Engineer: The target is the uncharacterized protein UNCMA_09870 from Methanocella arvoryzae: MKEEEIIDAVYQAVVDHIYSVVPAKRIADLDISIGIEGRDLTIDITLVTDRTQEIDQKTIEEAIKVATEKADELMAKND

The starting antibody Fv, with its heavy (HC) and light (LC) chains each numbered sequentially, is: VH: QVQLVQSGAEVKKPGASVKVSCKAFGYSFRYYPIHWVRQAPGQGLEWVGWIKPKDGDTNYAQKFQGRVTMTRDTSISTAYMELSRLRSDDTAVYYCARAGPFGGRLTIWGQGTMVTVSS VL: DIQMTQSPSSVSASVGDRVTIACRASESIDDDLNWYQQRPGKAPQLLIYAADRLQSGVPSRFSGSGSGTDFTLTINSLQPEDFATYYCQQDDSEPWTFGGGTKLEIK

Computed backbone of the complex, before any changes:
């Protein structure tokens, strides 16, 4: 699986998770940056909704976990 | 920080073409549509169309169909809008803007590119 | 295409005033209405989305209301930096269309 295809799959998993937790209309800002350096996933998520900052941060942490698990799964298949 | 930076002002003659660039910083360019909106001097905002960087899919307002071409180069996180067969009423500031995560609200705007069409 | 009609086209007001700007859609757009502020010589900035939701970083003196076809932007206690042109925009159906703008001038 090419690096770009892994990043696409990880991005989709993150988006699917976030929309499962918060309706798209309640999201003020969503910025997702994903990269792979060697075998390391780099991910930065900015999420601002009409909820509290603590709730948004918890959603970000869950999405990062989803991203990491998806990346590990796909990278293991390339080994 | 998330931002869009556009190419510099252009002066063109009627009948020519112009190509405006829009470089994205601070986010994964591939996944967010880029919209183009223009504003003639002293006038309101007019939607030109959008491009999806991932697959290059586009949608143009009917007024511009056949004269506008939107492209992108994902390797340098840059979108382009080319407008052909220019006429004096194409004189405007052309903005690129990134849509939000849903719908057509335009959360991030470039600084604008003045295109002047004069004989 | 959905036409967006703003009124008034311009308004003159003093610092501290309450200002109301109207936007009407030619057909129902539910709450798919955005408001933008454009200061002279600058790009527009999103103020309000989904008719009544305040964008991050926007002062609470701004508020939006309405649904269906009739929408309102309200500025409470007008400040000097609020001198700008305001645009409504529908994102219910393509092509996305803007109102003609309302220029707010400070007396």
């Amino acid at each position: 699986m090419k690096e770009e295809e892994i990043i696409d799959a990880v991005y989709q998993a993150v988006v699917d998770h976030i929309y499962s937790v918060v309706p798209a209309k309640r999201i003020a800002d969503l910025d997702i940056s994903i990269g792979i350096e060697g075998r390391d996933l780099t991910i930065d998520i900015t999420l601002v909704t009409d909820r509290t900052q603590e709730i948004d941060q918890k959603t970000i942490e869950e999405a990062i976990k989803v991203a990491t698990e998806k990346a590990d799964e796909l990278m293991a298949k390339n080994d | 920080q998330v931002q869009l930076v556009q190419s510099g002002a252009e002066v063109k003659k009627p009948g020519a073409s112009v190509k405006v660039s829009c470089k994205a910083f601070g986010y994964s360019f591939r996944y967010y549509p880029i919209h183009w909106v223009r504003q003639a001097p002293g006038q309101g905002l007019e939607w030109v169309g959008w491009i999806k960087p991932k697959d290059g899919d586009t949608n143009y307002a009917q007024k511009f169909q056949g004269r506008v071409t939107m492209t992108r180069d994902t390797s340098i996180s840059t979108a382009y809008m080319e407008l052909s067969r220019l006429r004096s009423d194409d004189t405007a500031v052309y903005y690129c803007a990134r849509a939000g995560p849903f719908g057509g609200r335009l959360t991030i705007w470039g600084q604008g590119t003045m295109v002047t069409v004069s004989s | 295409d959905i036409q967006m009609t703003q009124s008034p086209s311009s308004v003159s007001a003093s610092v501290g005033d309450r200002v109301t700007i109207a936007c009407r859609a030619s057909e129902s757009i539910d709450d798919d209405l955005n408001w933008y502020q454009q200061r002279p010589g600058k790009a527009p900035q999103l103020l309000i989305y989904a008719a009544d939701r305040l964008q991050s970083g926007v002062p609470s003196r701004f508020s939006g209301s309405g649904s269906g076809t009739d929408f309102t932007l309200t500025i409470n206690s007008l400040q000097p930096e609020d001198f700008a042109t305001y645009y409504c925009q529908q994102d219910d159906s393509e092509p996305w269309t803007f109102g003609g703008g309302t220029k707010l001038e400070i007396k």

Analyst: All structures and binding outcomes here are predictions from modeled complexes, not measurements.

Engineer: HC R105 hydrogen-bonds to the backbone of target I27. How would a binder carrying HC R105→K fare against the starting design?

Analyst: Likely better, and it becomes the running best. Lysine bonds to the backbones of both target I27 and A28, so its compact charged tip may fit better there. HC S28 loses one bond to target I32.

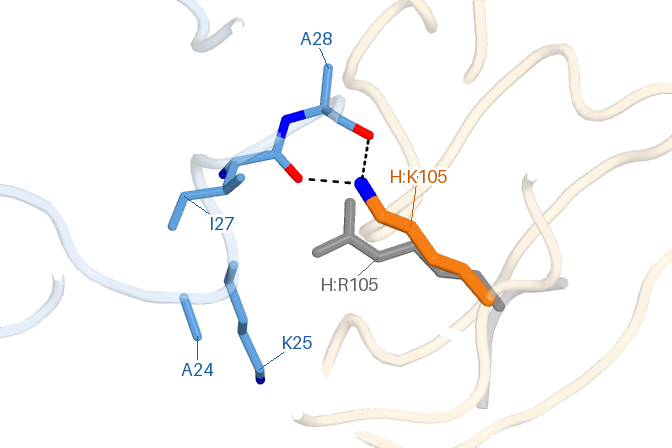
HC R105→K, with the old side chain gray, the new one orange, and target A24, K25, I27 and A28 blue. Only one of the repeated predictions is pictured each time, with dashes for its possible hydrogen bonds; the text follows the consensus of the predictions, so the two can differ.

Engineer: HC S28 pairs backbone to backbone with target I32 and bonds to the I34 backbone. Is HC S28→H neutral?

Analyst: No, it's predicted to be highly detrimental. No reliable pose emerges. In this arrangement, histidine probably cannot replace serine's small hydroxyl against the target strand.

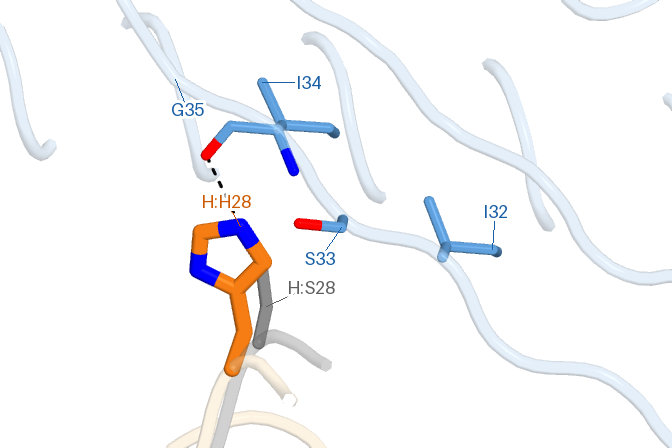
HC S28→H beside target I32, S33, I34 and G35.

Engineer: HC P101 rests against target L30. Suppose HC P101→G were introduced. What would happen to binding?

Analyst: Little change is predicted, so proline stays. Glycine only grazes target Y19, I27 and L30, but new hydrogen bonds may compensate, from HC R98 and G100 to target L30 and from HC F102 to target Y19.

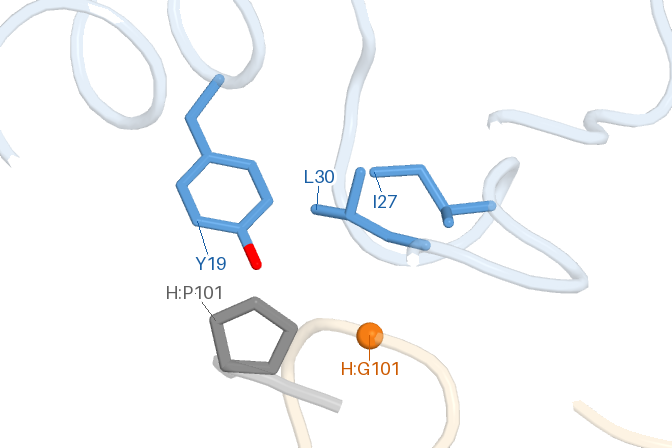
HC P101→G near target Y19, I27 and L30, with the old binder laid onto the new pose.

Engineer: HC S28 holds the target strand, HC R30 forms salt bridges with target E4 and D8, and HC K54 brushes that D8. How would HC S28→N + R30→K + K54→H fare?

Analyst: Likely far worse than the running best. The complex has no dependable pose, and this step cannot pin the blame on any one mutation.

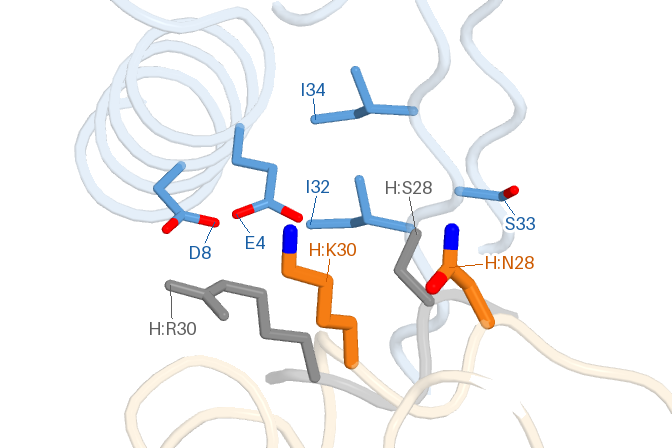
HC S28→N + R30→K with target E4, D8, I32, S33 and I34.

Engineer: Is HC S28→I neutral, given serine's bonds to target I32 and I34?

Analyst: No, the predicted loss is large, and the binder's placement is uncertain. Isoleucine is branched and has no hydroxyl, which may disrupt the present strand pairing.

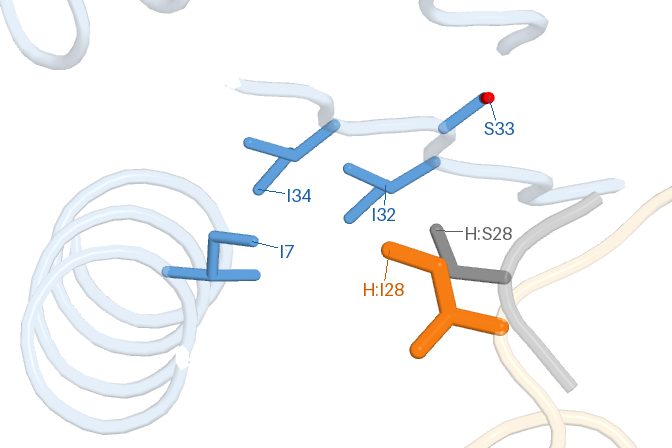
HC S28→I with target I7, I32, S33 and I34.

Engineer: LC R53 forms a salt bridge with target D50 but lies against the like-charged target R26. What would LC R53→N do to binding?

Analyst: It's expected to weaken. Asparagine scarcely reaches target K25 and D50. In this setting, losing the salt bridge seems to outweigh any relief from repulsion.

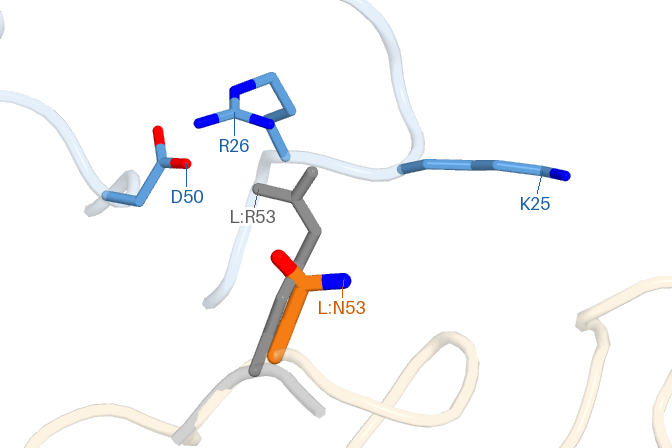
LC R53→N with target K25, R26 and D50.

Engineer: Were HC S28→Y to replace the serine bonded to target I32 and I34, how would the binder compare?

Analyst: Likely far worse than the running best, with no trustworthy pose. Tyrosine has a hydroxyl, but presumably too far out to make the bond serine makes in this arrangement.

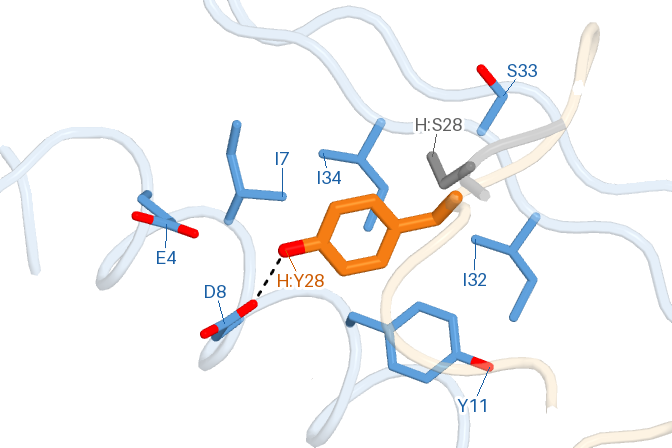
HC S28→Y with target E4, I7, D8, Y11 and I32 through I34.

Engineer: HC Y32 bonds to the backbones of target L30 and I32. Is HC Y32→R neutral?

Analyst: No, it's predicted to be slightly beneficial, and it joins HC K105 in the running best. Arginine keeps only the bond to target L30. The gain may arise elsewhere, as HC P101 picks up target Y19 and I27, and HC F102 meets target K25.

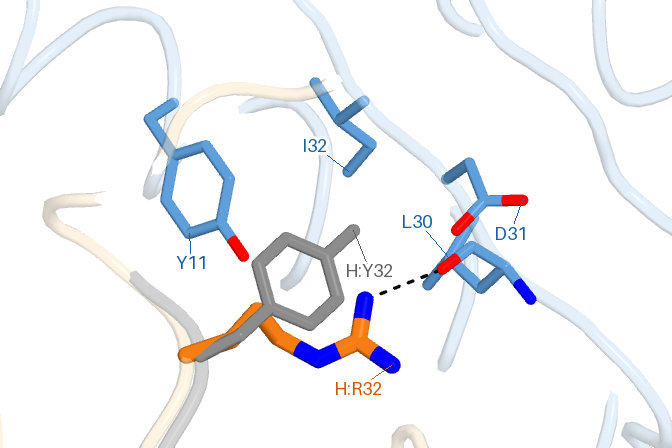
HC Y32→R with target Y11, L30, D31 and I32.

Engineer: LC Q55 hydrogen-bonds to target D29 and the A28 backbone. Suppose LC Q55→M were introduced?

Analyst: Predicted binding hardly changes, so the running best stands. Methionine trades those bonds for packing against target A28. New salt bridges from HC R32 and R98 to target D29 may offset backbone bonds lost by HC K105 and LC Y49.

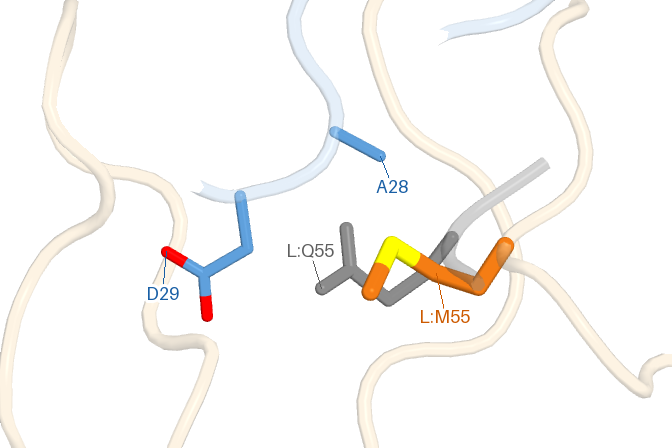
LC Q55→M with target A28 and D29.

Engineer: HC R32 bonds to target L30, LC R53 pairs with target D50 near R26, and LC Q55 bonds to target A28 and D29. How would HC R32→N + LC R53→N + LC Q55→M fare?

Analyst: Likely better than the running best, and all three carry forward. HC N32 keeps the target L30 backbone bond, LC N53 sits against target D50, and LC M55 skims target A28. HC S28 shifts from target I32 and I34 to D31 and S33, while HC Y27 meets target D31. Neither LC mutation helped alone, so the benefit may depend on the combination and its rearranged contacts.

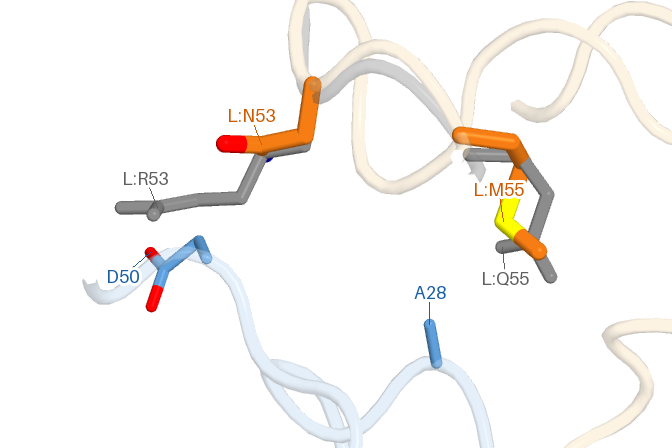
LC R53→N + Q55→M near target A28 and D50, with the old binder laid onto the new pose.

Engineer: HC S28 now touches target S33 and bonds through its own backbone to target D31 and S33. Is HC S28→F neutral?

Analyst: Yes, it's predicted to be neutral, and serine stays. Phenylalanine also lies against target S33. Bulk may be tolerable now that serine no longer bonds to target I34, though phenylalanine is untested in the earlier arrangement.

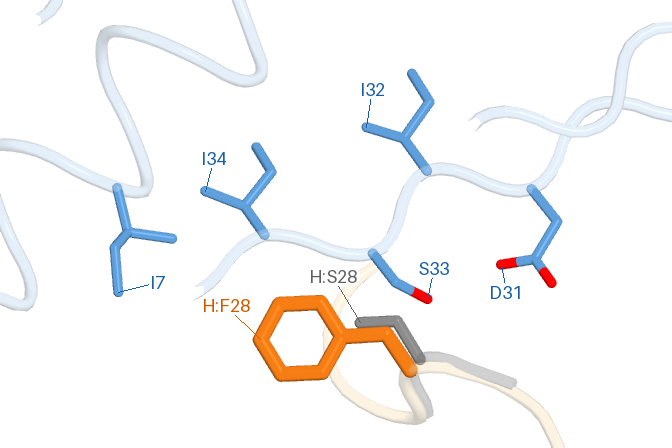
HC S28→F with target I7 and D31 through I34.

Engineer: HC R30 lies against target E4 and forms salt bridges with E4 and D8. What would HC R30→N do to binding?

Analyst: It's expected to weaken. Asparagine makes no lasting target contact, probably because it is short and uncharged. A new salt bridge from HC K54 to target E4 apparently doesn't make up the difference.

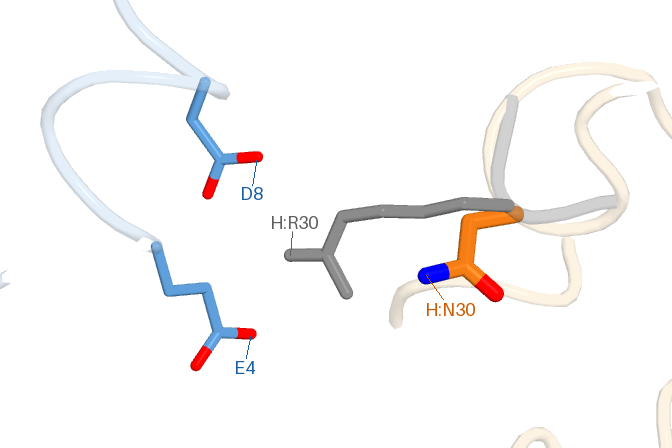
HC R30→N with target E4 and D8.

Engineer: LC Y49, a framework residue, leans on target A28 and bonds to the backbones of target T49 and D50. How would a binder with LC Y49→G fare?

Analyst: Likely far worse than the running best. Glycine holds no stable contact with the target. Removing both the ring's packing and the hydrogen bonds probably takes away an anchor that new contacts nearby cannot replace.

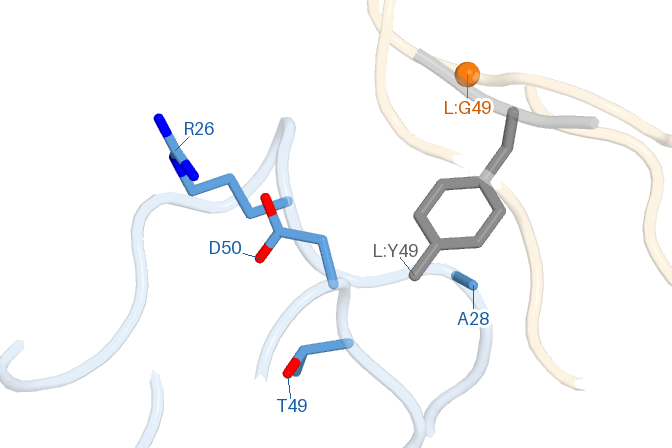
LC Y49→G with target R26, A28, T49 and D50.

Engineer: Is HC R30→F, replacing the arginine paired with target E4 and D8, a neutral change?

Analyst: No, it's predicted to be detrimental. Phenylalanine finds no steady partner, and HC Y31 loses its bond to target D8. Together with the asparagine result, this suggests the acidic patch needs positive charge with reach, which bulk cannot supply.

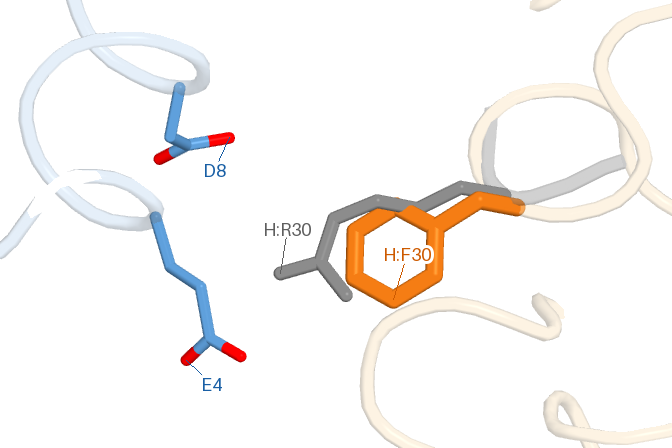
HC R30→F with target E4 and D8.

Engineer: HC K105 now bonds to the backbone of target K25. Suppose HC K105→L were introduced?

Analyst: Binding is predicted to weaken. Leucine makes only glancing contact with target I27 and A28. Its side chain cannot donate a hydrogen bond, which probably makes it a poor match for this exposed backbone.

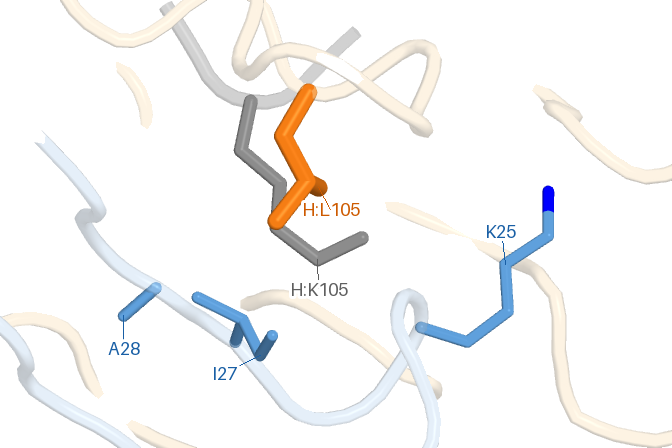
HC K105→L with target K25, I27 and A28.

Engineer: HC F102 nestles against target V15 and Y19. How would a binder carrying HC F102→K fare?

Analyst: Likely better than the running best, so the mutation is kept. Lysine lies along target Y19 and A24, and its backbone bonds to that Y19. LC M55 also settles against target A28. Lysine's flexible hydrocarbon stem may preserve packing while letting the loop form the bond.

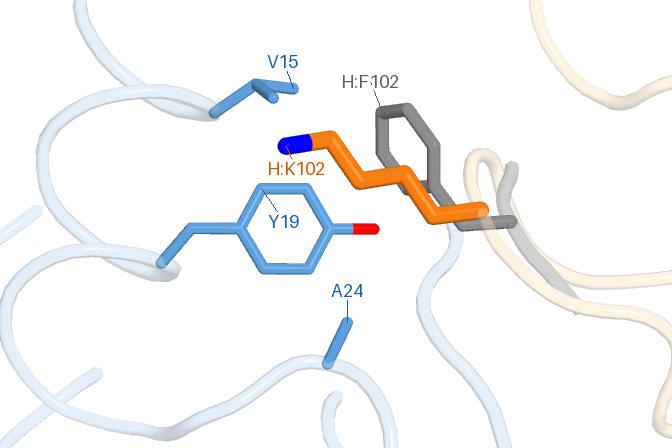
HC F102→K with target V15, Y19 and A24.

Engineer: Which design is best overall?

Analyst: The one carrying HC Y32→N + HC F102→K + HC R105→K + LC R53→N + LC Q55→M. It is predicted to bind far better than the start, with a confidently modeled interface: VH: QVQLVQSGAEVKKPGASVKVSCKAFGYSFRYNPIHWVRQAPGQGLEWVGWIKPKDGDTNYAQKFQGRVTMTRDTSISTAYMELSRLRSDDTAVYYCARAGPKGGKLTIWGQGTMVTVSS VL: DIQMTQSPSSVSASVGDRVTIACRASESIDDDLNWYQQRPGKAPQLLIYAADNLMSGVPSRFSGSGSGTDFTLTINSLQPEDFATYYCQQDDSEPWTFGGGTKLEIK

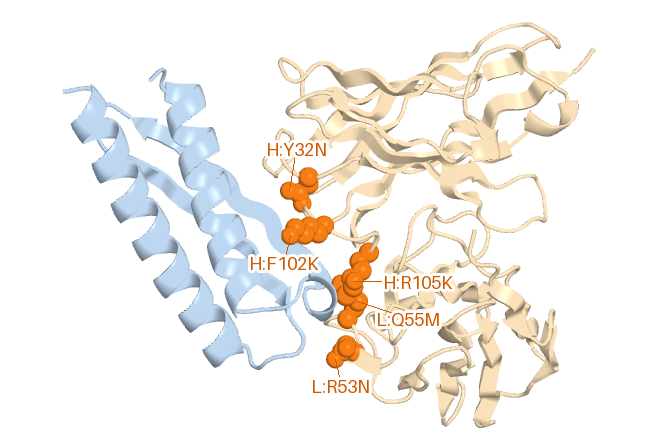
The final complex, with the target pale blue, the binder pale orange and side chains that differ from the start as orange spheres.

Engineer: What does this target want from a binder?

Analyst: The predictions favor a long, positive side chain at HC 30 facing target E4 and D8, and tyrosine at LC 49 for packing and backbone bonds. They favor lysine at HC 102 along target Y19 and A24, and at HC 105 beside target K25. HC N32, LC N53 and LC M55 are supported as a set.

Matching charges also appear in the final model, with HC K54 at target D8, HC R98 at target D29, and LC D31 at target K25 and R26, though no step isolates them.

The predictions argue against stripping LC 49 to glycine, removing the charge at HC 30, or placing leucine at HC 105. Serine is the safest choice at HC 28: every replacement tried fares far worse while it bonds to the target I32 and I34 backbone, although phenylalanine is tolerated once those contacts shift.